The target was a DinB family protein from a Flavobacteriales bacterium.

Target sequence: MKNKRANAMTGSLILSLQRHQQVFAGLFANVSRDQINWRSERGKWNMLEAVCHLLDEEREDFRARVKSILDDPTQPLPPIDPEGWVITRKYAEQDFDITVTGFLNERETSVAWLKSLKDPQWDNTYQHPKLGPMSARLFLTNWVAHDLLHIRQITRMHYQYLAANTDISLDYAGKW

Starting nanobody, numbered sequentially along the chain: EVQLVESGGGLVQAGGSLRLSCVASGIILKDSPQAWYRQPPGNERDWVATIIGFFTNYADSVKGRFTVSRDNAKNTLYLQMNSLEPEDTATYYCWDDKAKIWGQGTLVTVSS

This is the structural model for those sequences.
Amino acid sequence: MKNKRANAMTGSLILSLQRHQQVFAGLFANVSRDQINWRSERGKWNMLEAVCHLLDEEREDFRARVKSILDDPTQPLPPIDPEGWVITRKYAEQDFDITVTGFLNERETSVAWLKSLKDPQWDNTYQHPKLGPMSARLFLTNWVAHDLLHIRQITRMHYQYLAANTDISLDYAGKW
Amino acid sequence: EVQLVESGGGLVQAGGSLRLSCVASGIILKDSPQAWYRQPPGNERDWVATIIGFFTNYADSVKGRFTVSRDNAKNTLYLQMNSLEPEDTATYYCWDDKAKIWGQGTLVTVSS
């Protein structure tokens, strides 16, 4: 009973990752160079940096960590440096279209891989020395949450760009 | 200077509640995982709870009684402790995983 409900939930999470590919594709489509590089304020990401982050987190955080725990939960997790990567990988200097295409292709790979798993042990758990237990289910679930938070972020970038480029009050639509 | 400062500890009767705070300076909590630990008298530090973004996780002994949360505007981590038991008596520490630092601790004493 519990295994069937838990497996149904993970199937729903995988389908959410698949659906989010199309949401991100729509959010990045037909965005002008001015908007891609626009920032709401100093120190905030622009849209190019957001998609660079999504690409690197796809390959080196969520997919890698889910795979690591499913394969051998006794091994340390692959390291990540999401804030440091902004500088060291020069996110602001990357090509937007190449990065968007790269992210969407990596998501397609991720979904295909997840769907190919046979009887995955989602409760395999890495024991982090300071942060406690971290299961493969934790990373799959937070992979979906991470998408939703970035969809909100990118939607807000669109809203703020619209607001910055019009004299018309947006209050008729509602408050953010 | 990078610092974590816990507060809110004290003496409470069994069944009572306390809320601990961990105020950060020199670092921004929202960009890092955090954990609460506790050290009972004469014992080692034990993991209590973890927060990573919106994810929270708890030791079995505190599940359903304790809640970790963060107020990013105040740069403050919280631990809400309900239905306290004498076995919860300990010095409570917060940990920031990005900065690799502990707070100084706050003592919680639960009397029967």

All structures and binding outcomes here were predicted by computation, and none was measured.

Under T50P, D97Y and K98R, predicted binding to the target was far worse than that of the starting nanobody. Binder T50, in CDR2, had hydrogen-bonded to the backbone of target L131 and packed against that residue. In CDR3, D97 had touched the same leucine, and K98 had formed a salt bridge with target E83. Proline lacks threonine's hydroxyl, a plausible liability, but the variant had no reliable pose to confirm it.

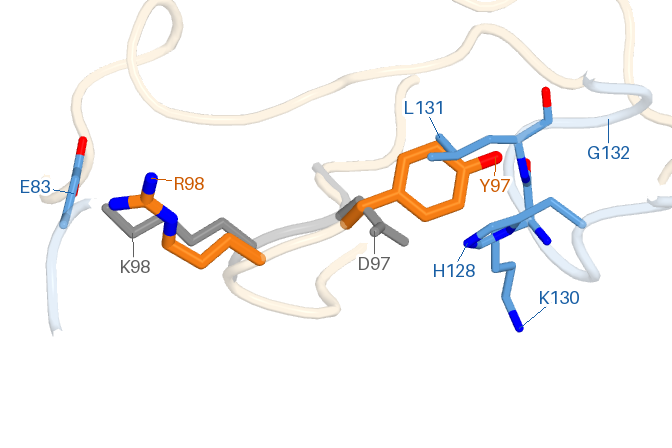
D97Y and K98R overlaid on the earlier pose near target E83, K130 and L131, with old side chains gray, new ones orange and target residues blue. Here and below, any dashes link polar atoms that lie close in one sampled model; the description keeps to bonds found in a majority of the models.

The variant with P33V, A35L and F54L was predicted to bind far less strongly than the running best, still the start. In CDR1, P33 had rested against target L131, while A35 had only grazed target K130 and L131. F54, in CDR2, had no steady partner. Larger side chains at 33 and 35 may have crowded this target loop, although no dependable complex emerged.

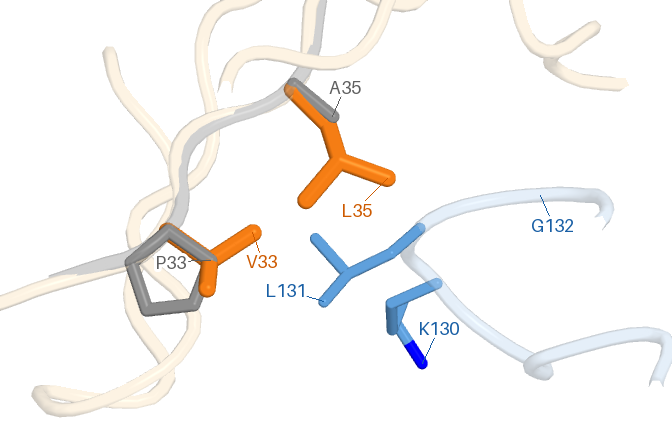
P33V and A35L overlaid on the earlier pose beside target K130, L131 and G132.

The computed effect of P33A, F54A and W95H on binding was strongly negative, and the binder's placement became uncertain. Framework W95 had packed against target K130, and histidine offers a lysine's long chain much less surface than tryptophan does. Alanine likewise left less to meet target L131 from binder position 33. Lost packing was a reasonable explanation, without singling out one edit.

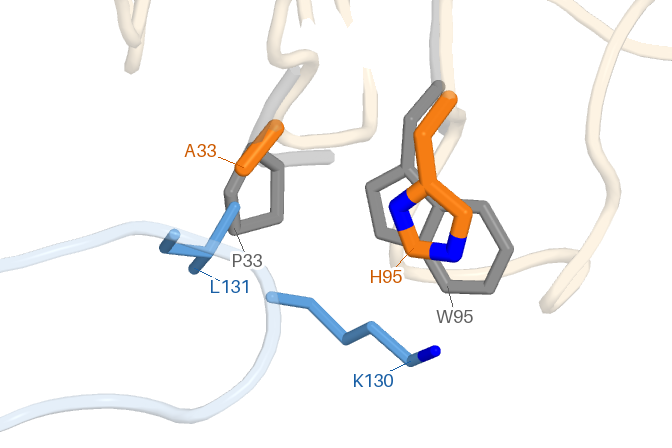
W95H and P33A with target K130 and L131.

Under D31N, I52F and W95Y, modelled binding was essentially unaffected, and the edits were not kept. In CDR1, D31 had placed a negative charge near target E83, whereas neutral N31 packed against it. In CDR2, I52 had brushed target L131 and M134, but F52 held no steady contact. Y95 preserved the aromatic packing on target K130. The effects may each have been small, or may have cancelled.

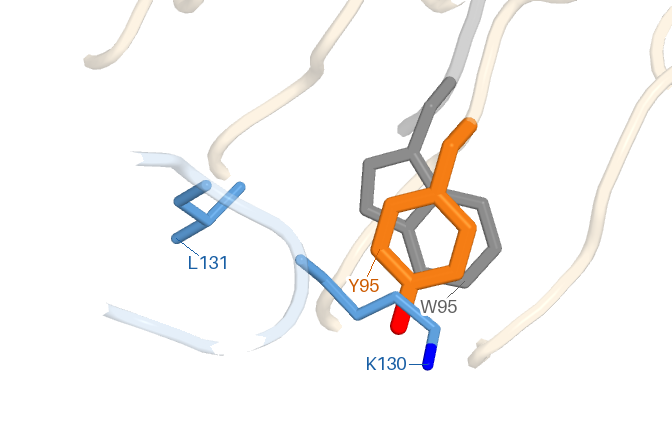
W95Y with target K130 and L131.

In the prediction, the T50I and W95T variant seemed to bind far less strongly than the running best, and it adopted no convincing pose. Isoleucine retained threonine's branching but lacked the hydroxyl suited to the backbone of target L131. Threonine at binder position 95 removed the ring that had lain against target K130. Either loss could have loosened the hold on the loop.

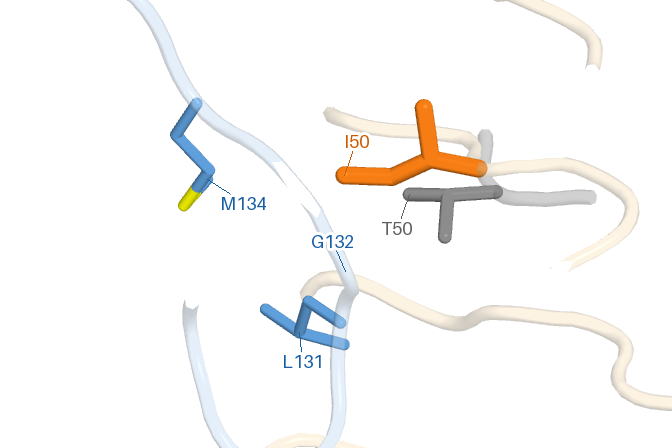
T50I with target L131, G132 and M134.

The predicted effect of I52M and N57F on binding was positive, and this design became the running best. Both edits lay in CDR2. Where I52 had made only glancing contact, M52 packed against target M134 and F139. F57 gave up the asparagine's hydrogen bond to the backbone of target P133 and settled against target M134 and L138. Unedited binder F55 also gained contacts with target F62 and N142. Together, flexible methionine and a nonpolar ring apparently covered this hydrophobic patch well enough to outweigh the lost bond.

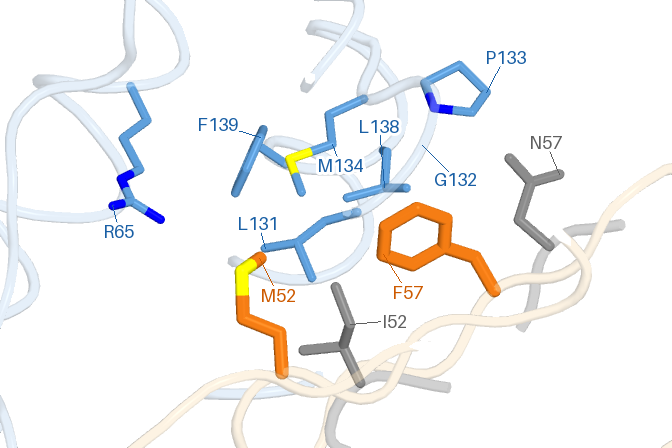
N57F and I52M with target P133, M134, L138 and F139.

With T50V and M52Y added to that design, expected binding was far worse. Valine is nearly the shape of threonine, but its side chain cannot hydrogen-bond to the backbone of target L131. Tyrosine put a rigid, polar-tipped ring where methionine had fitted against target M134 and F139. Both were plausible costs, though the new contacts could not be trusted.

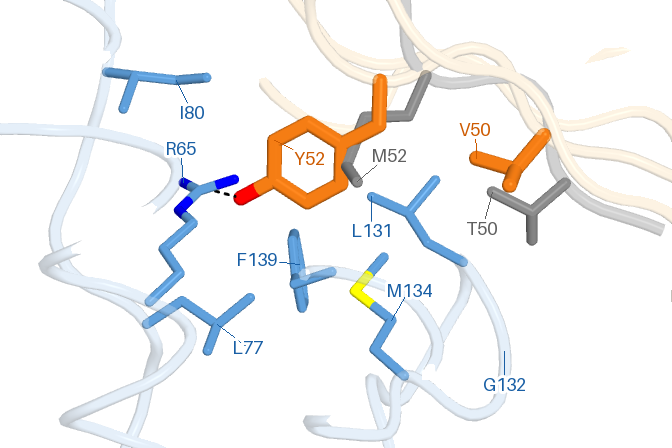
M52Y and T50V with target L131, M134 and F139.

The Q34R, A35L and M52W variant was computed to bind far less strongly than the running best. Q34 and A35, in CDR1, had only skimmed the target loop around L131, while M52 had met target M134 and F139. Every replacement was larger, which suggested crowding, but there was no credible pose in which to locate a clash.

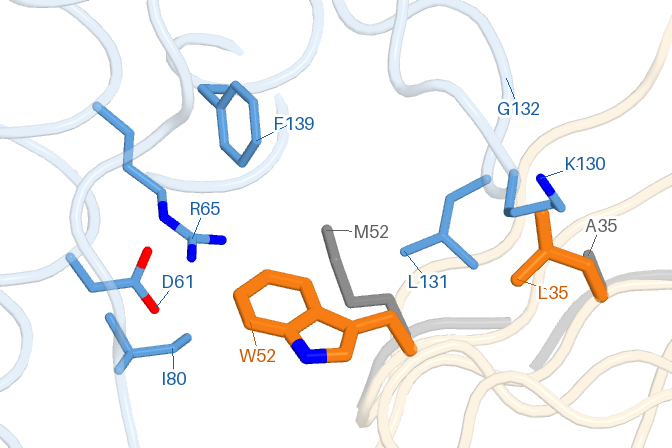
M52W and A35L overlaid on the earlier pose near target R65, K130, L131 and F139.

The modelled effect of P33N, F55Y and D97R was strongly negative, leaving the complex poorly defined. Binder P33 and D97 had both packed on target L131, and F55, in CDR2, had lain against target F62, F139 and N142. An amide in place of proline may have suited the leucine poorly, and tyrosine's hydroxyl may have been costly to bury. Neither effect could be separated from the charge reversal at 97.

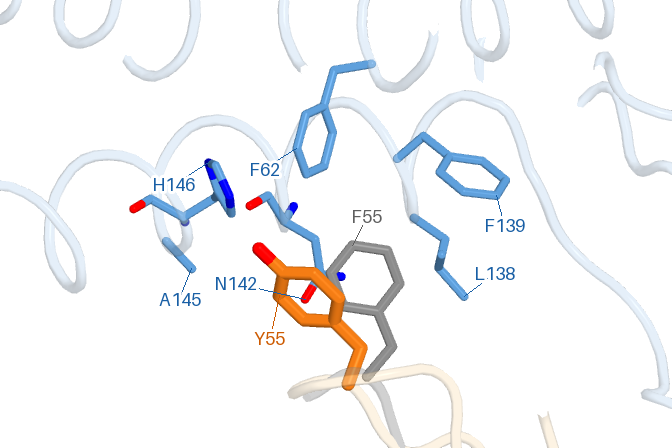
F55Y overlaid on the earlier pose among target F62, L138, F139 and N142.

Under K30R and P33V, predicted binding was far worse, with no settled pose. K30, in CDR1, had scarcely reached target E83, and arginine preserved its charge. Suspicion therefore fell more on P33V, since proline both contacted target L131 and restricted the binder's backbone, although that edit was not tested alone.

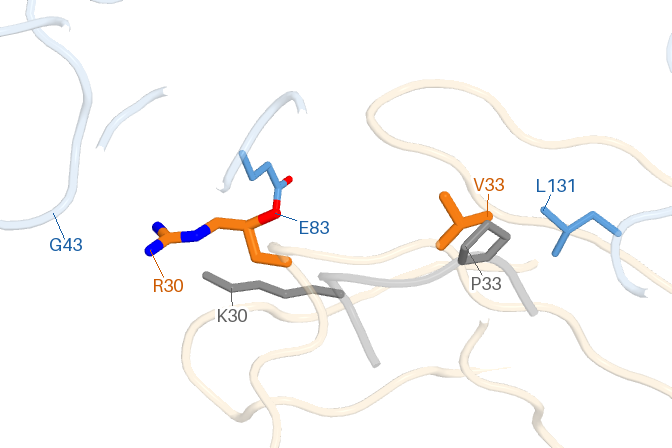
P33V and K30R with target G43, E83 and L131.

The variant carrying D31E, P33K and F55Y was expected to bind far less strongly than the running best. Glutamate kept a like charge at the position near target E83, lysine brought a charge to the one facing target L131, and tyrosine added polarity beside target F62 and F139. These mismatches were inferred from the old contacts, because the variant could not be placed reliably.

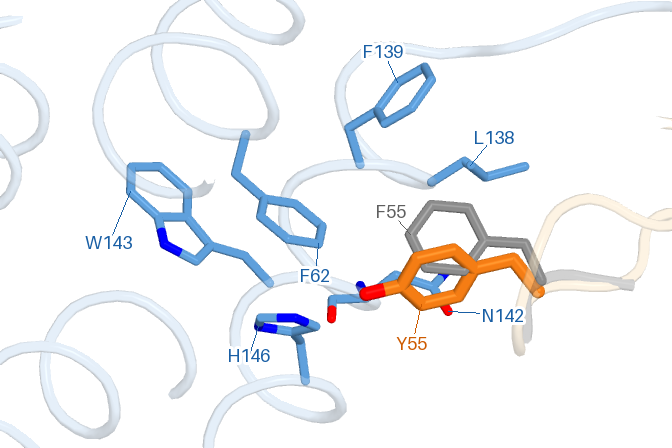
F55Y overlaid on the earlier pose near target F62, F139, N142 and W143.

The computed effect of K30G, D31S and F55M was positive, and all three joined M52 and F57 in the running best. G30 and S31 only brushed target E83, but the like-charge pairing was gone. M55 kept the packing on target F139 and N142 while giving up target F62. Relief of repulsion may have helped, as may a more adaptable side chain at 55. However, the earlier design containing D31N had also removed that charge without a net gain.

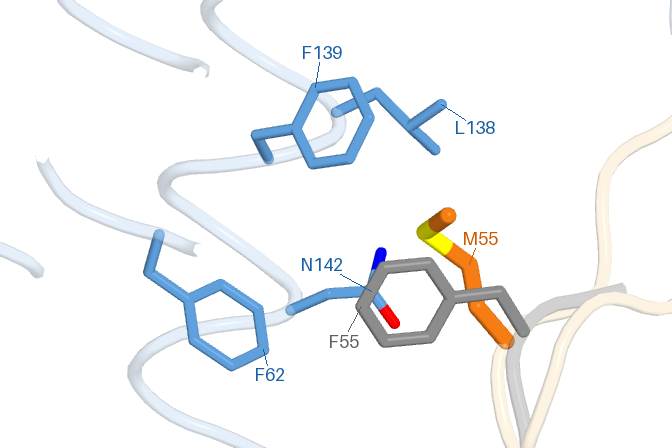
F55M with target F62, L138, F139 and N142.

Under Q34R and F57L, modelled binding was worse than for the new running best. R34, like the glutamine, hardly touched target L131. L57 still packed on target M134 and L138, and the backbone of binder S31 gained a hydrogen bond to target E83. The contacts thus did not explain the decline, although leucine may have covered the patch less fully than phenylalanine.

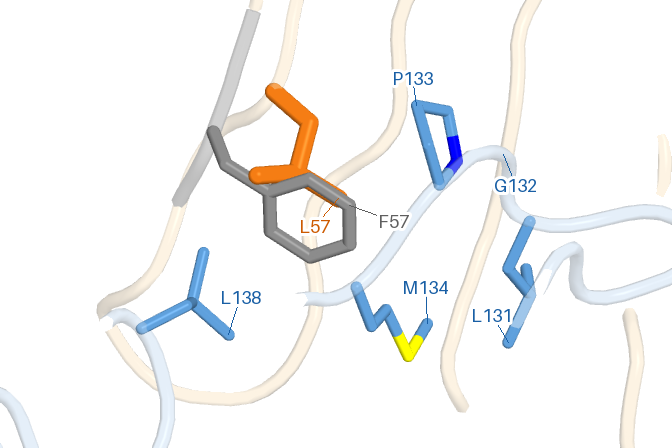
F57L with target P133, M134 and L138.

In the model, the P33D, A35E and W95E variant seemed to bind far less strongly than the running best and found no dependable orientation. Three nonpolar side chains around target K130 and L131 had become acids. A lysine might appear to invite that change, but this one had been held by aromatic packing, and stripping water from clustered carboxylates probably cost more than any attraction repaid.

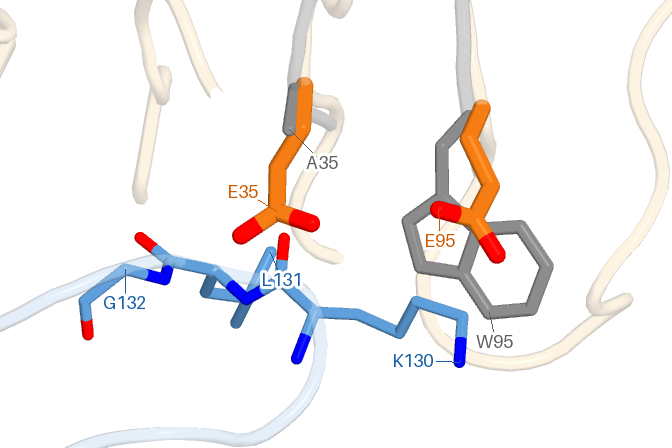
A35E and W95E overlaid on the earlier pose beside target K130, L131 and G132.

The predicted effect of S31N and M55Q on binding was strongly negative. Binder position 31 stayed in marginal contact with target E83. M55 had packed against target F139 and N142, whereas Q55 merely grazed target T141 and N142. Glutamine is about as long as methionine but polar, so the lost packing suggested that this site needed hydrophobic character as well as reach.

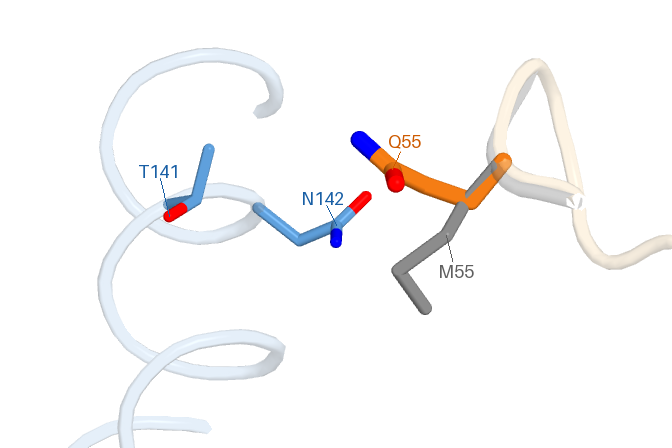
M55Q beside target T141 and N142, with the old binder overlaid on the new pose.

Under P33K and F54L, expected binding was far worse, and the bound arrangement was uncertain. In the running best, binder F54 packed against target L149, a contact that the smaller leucine might not have maintained. Lysine displaced the proline beside target L131. Every design that replaced P33 had fared badly, though always alongside other edits.

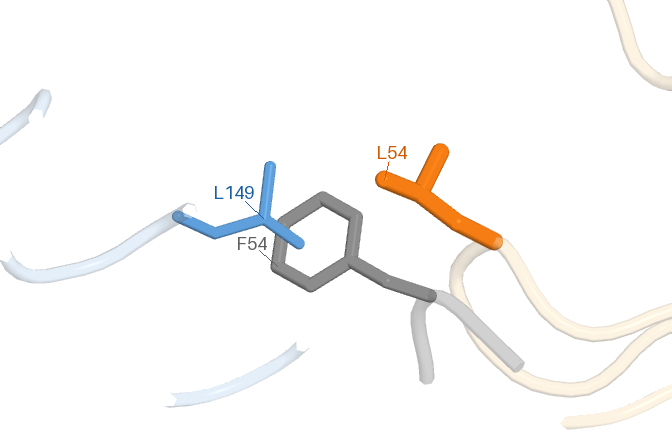
F54L with target L149.

The M55L, F57M and W95Q variant was predicted to bind far less strongly than the running best, without a trustworthy pose. The CDR2 edits stayed hydrophobic but reshaped the surface that had met target M134, L138, F139 and N142. W95Q exchanged the ring against target K130 for a polar amide. That was the sharpest chemical change, but its share of the loss was unknown.

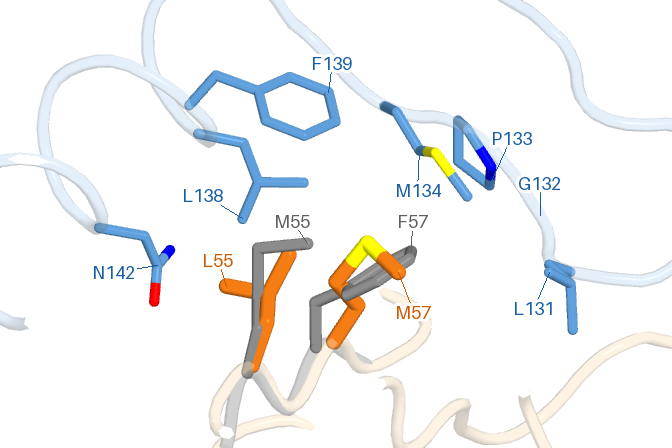
F57M and M55L overlaid on the earlier pose near target M134, L138, F139 and N142.

The computed effect of S31R and W95I was negative. Despite its opposite charge, R31 made only slight contact with target E83. I95 still packed on target K130, but binder framework W102 no longer did. Binder A35 gained packing on target L131, and binder D97 and A99 gained backbone hydrogen bonds to target K130. These additions apparently failed to compensate for the lost aromatic contacts.

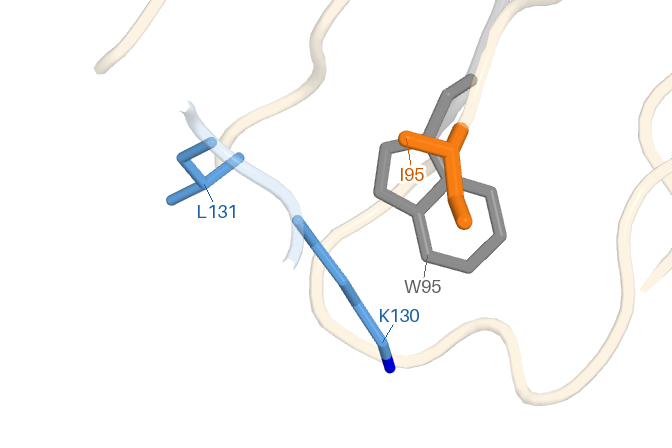
W95I with target K130 and L131.

The best design overall carried K30G, D31S, I52M, F55M and N57F. It was predicted to bind far better than the start, with moderate confidence in the modelled interface.

Final sequence: EVQLVESGGGLVQAGGSLRLSCVASGIILGSSPQAWYRQPPGNERDWVATIMGFMTFYADSVKGRFTVSRDNAKNTLYLQMNSLEPEDTATYYCWDDKAKIWGQGTLVTVSS

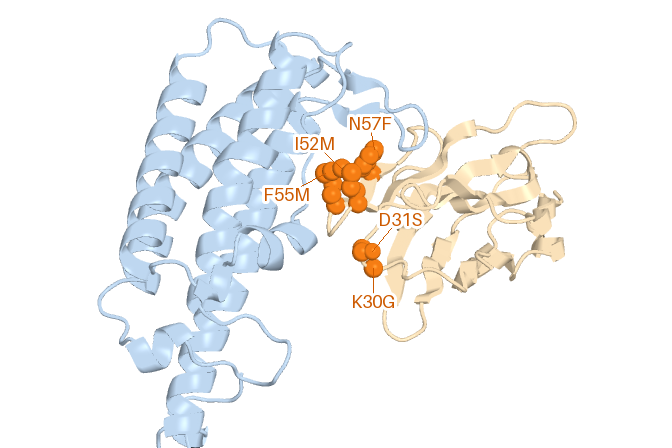
The whole final complex, with the target pale blue, the binder pale orange and side chains that differ from the start as orange spheres.

The predictions favored a binder that held the target loop at K130 and L131 and covered the neighbouring hydrophobic patch. Aromatic binder residues Y37, W95 and W102 packed on target K130, while binder P33, W47, T50 and D97 surrounded target L131. Y37, W47 and T50 also hydrogen-bonded to the loop's backbone. The preferred choices were proline at 33, hydroxyl-bearing threonine at 50 and a large aromatic ring at 95, where tyrosine appeared tolerable.

On the patch, the predictions favored nonpolar CDR2 side chains: methionine at 52 against target M134 and F139, phenylalanine at 54 against target L149, methionine at 55 against target F139 and N142, and phenylalanine at 57 against target M134 and L138. Small, uncharged residues at binder positions 30 and 31 suited the edge near target E83. Designs were disfavored when they replaced P33 or T50, enlarged 34 or 35, put polar groups at 55, placed tyrosine or tryptophan at 52, or lost the large ring at 95. Because the edits always came in groups, these preferences described combinations more securely than single residues.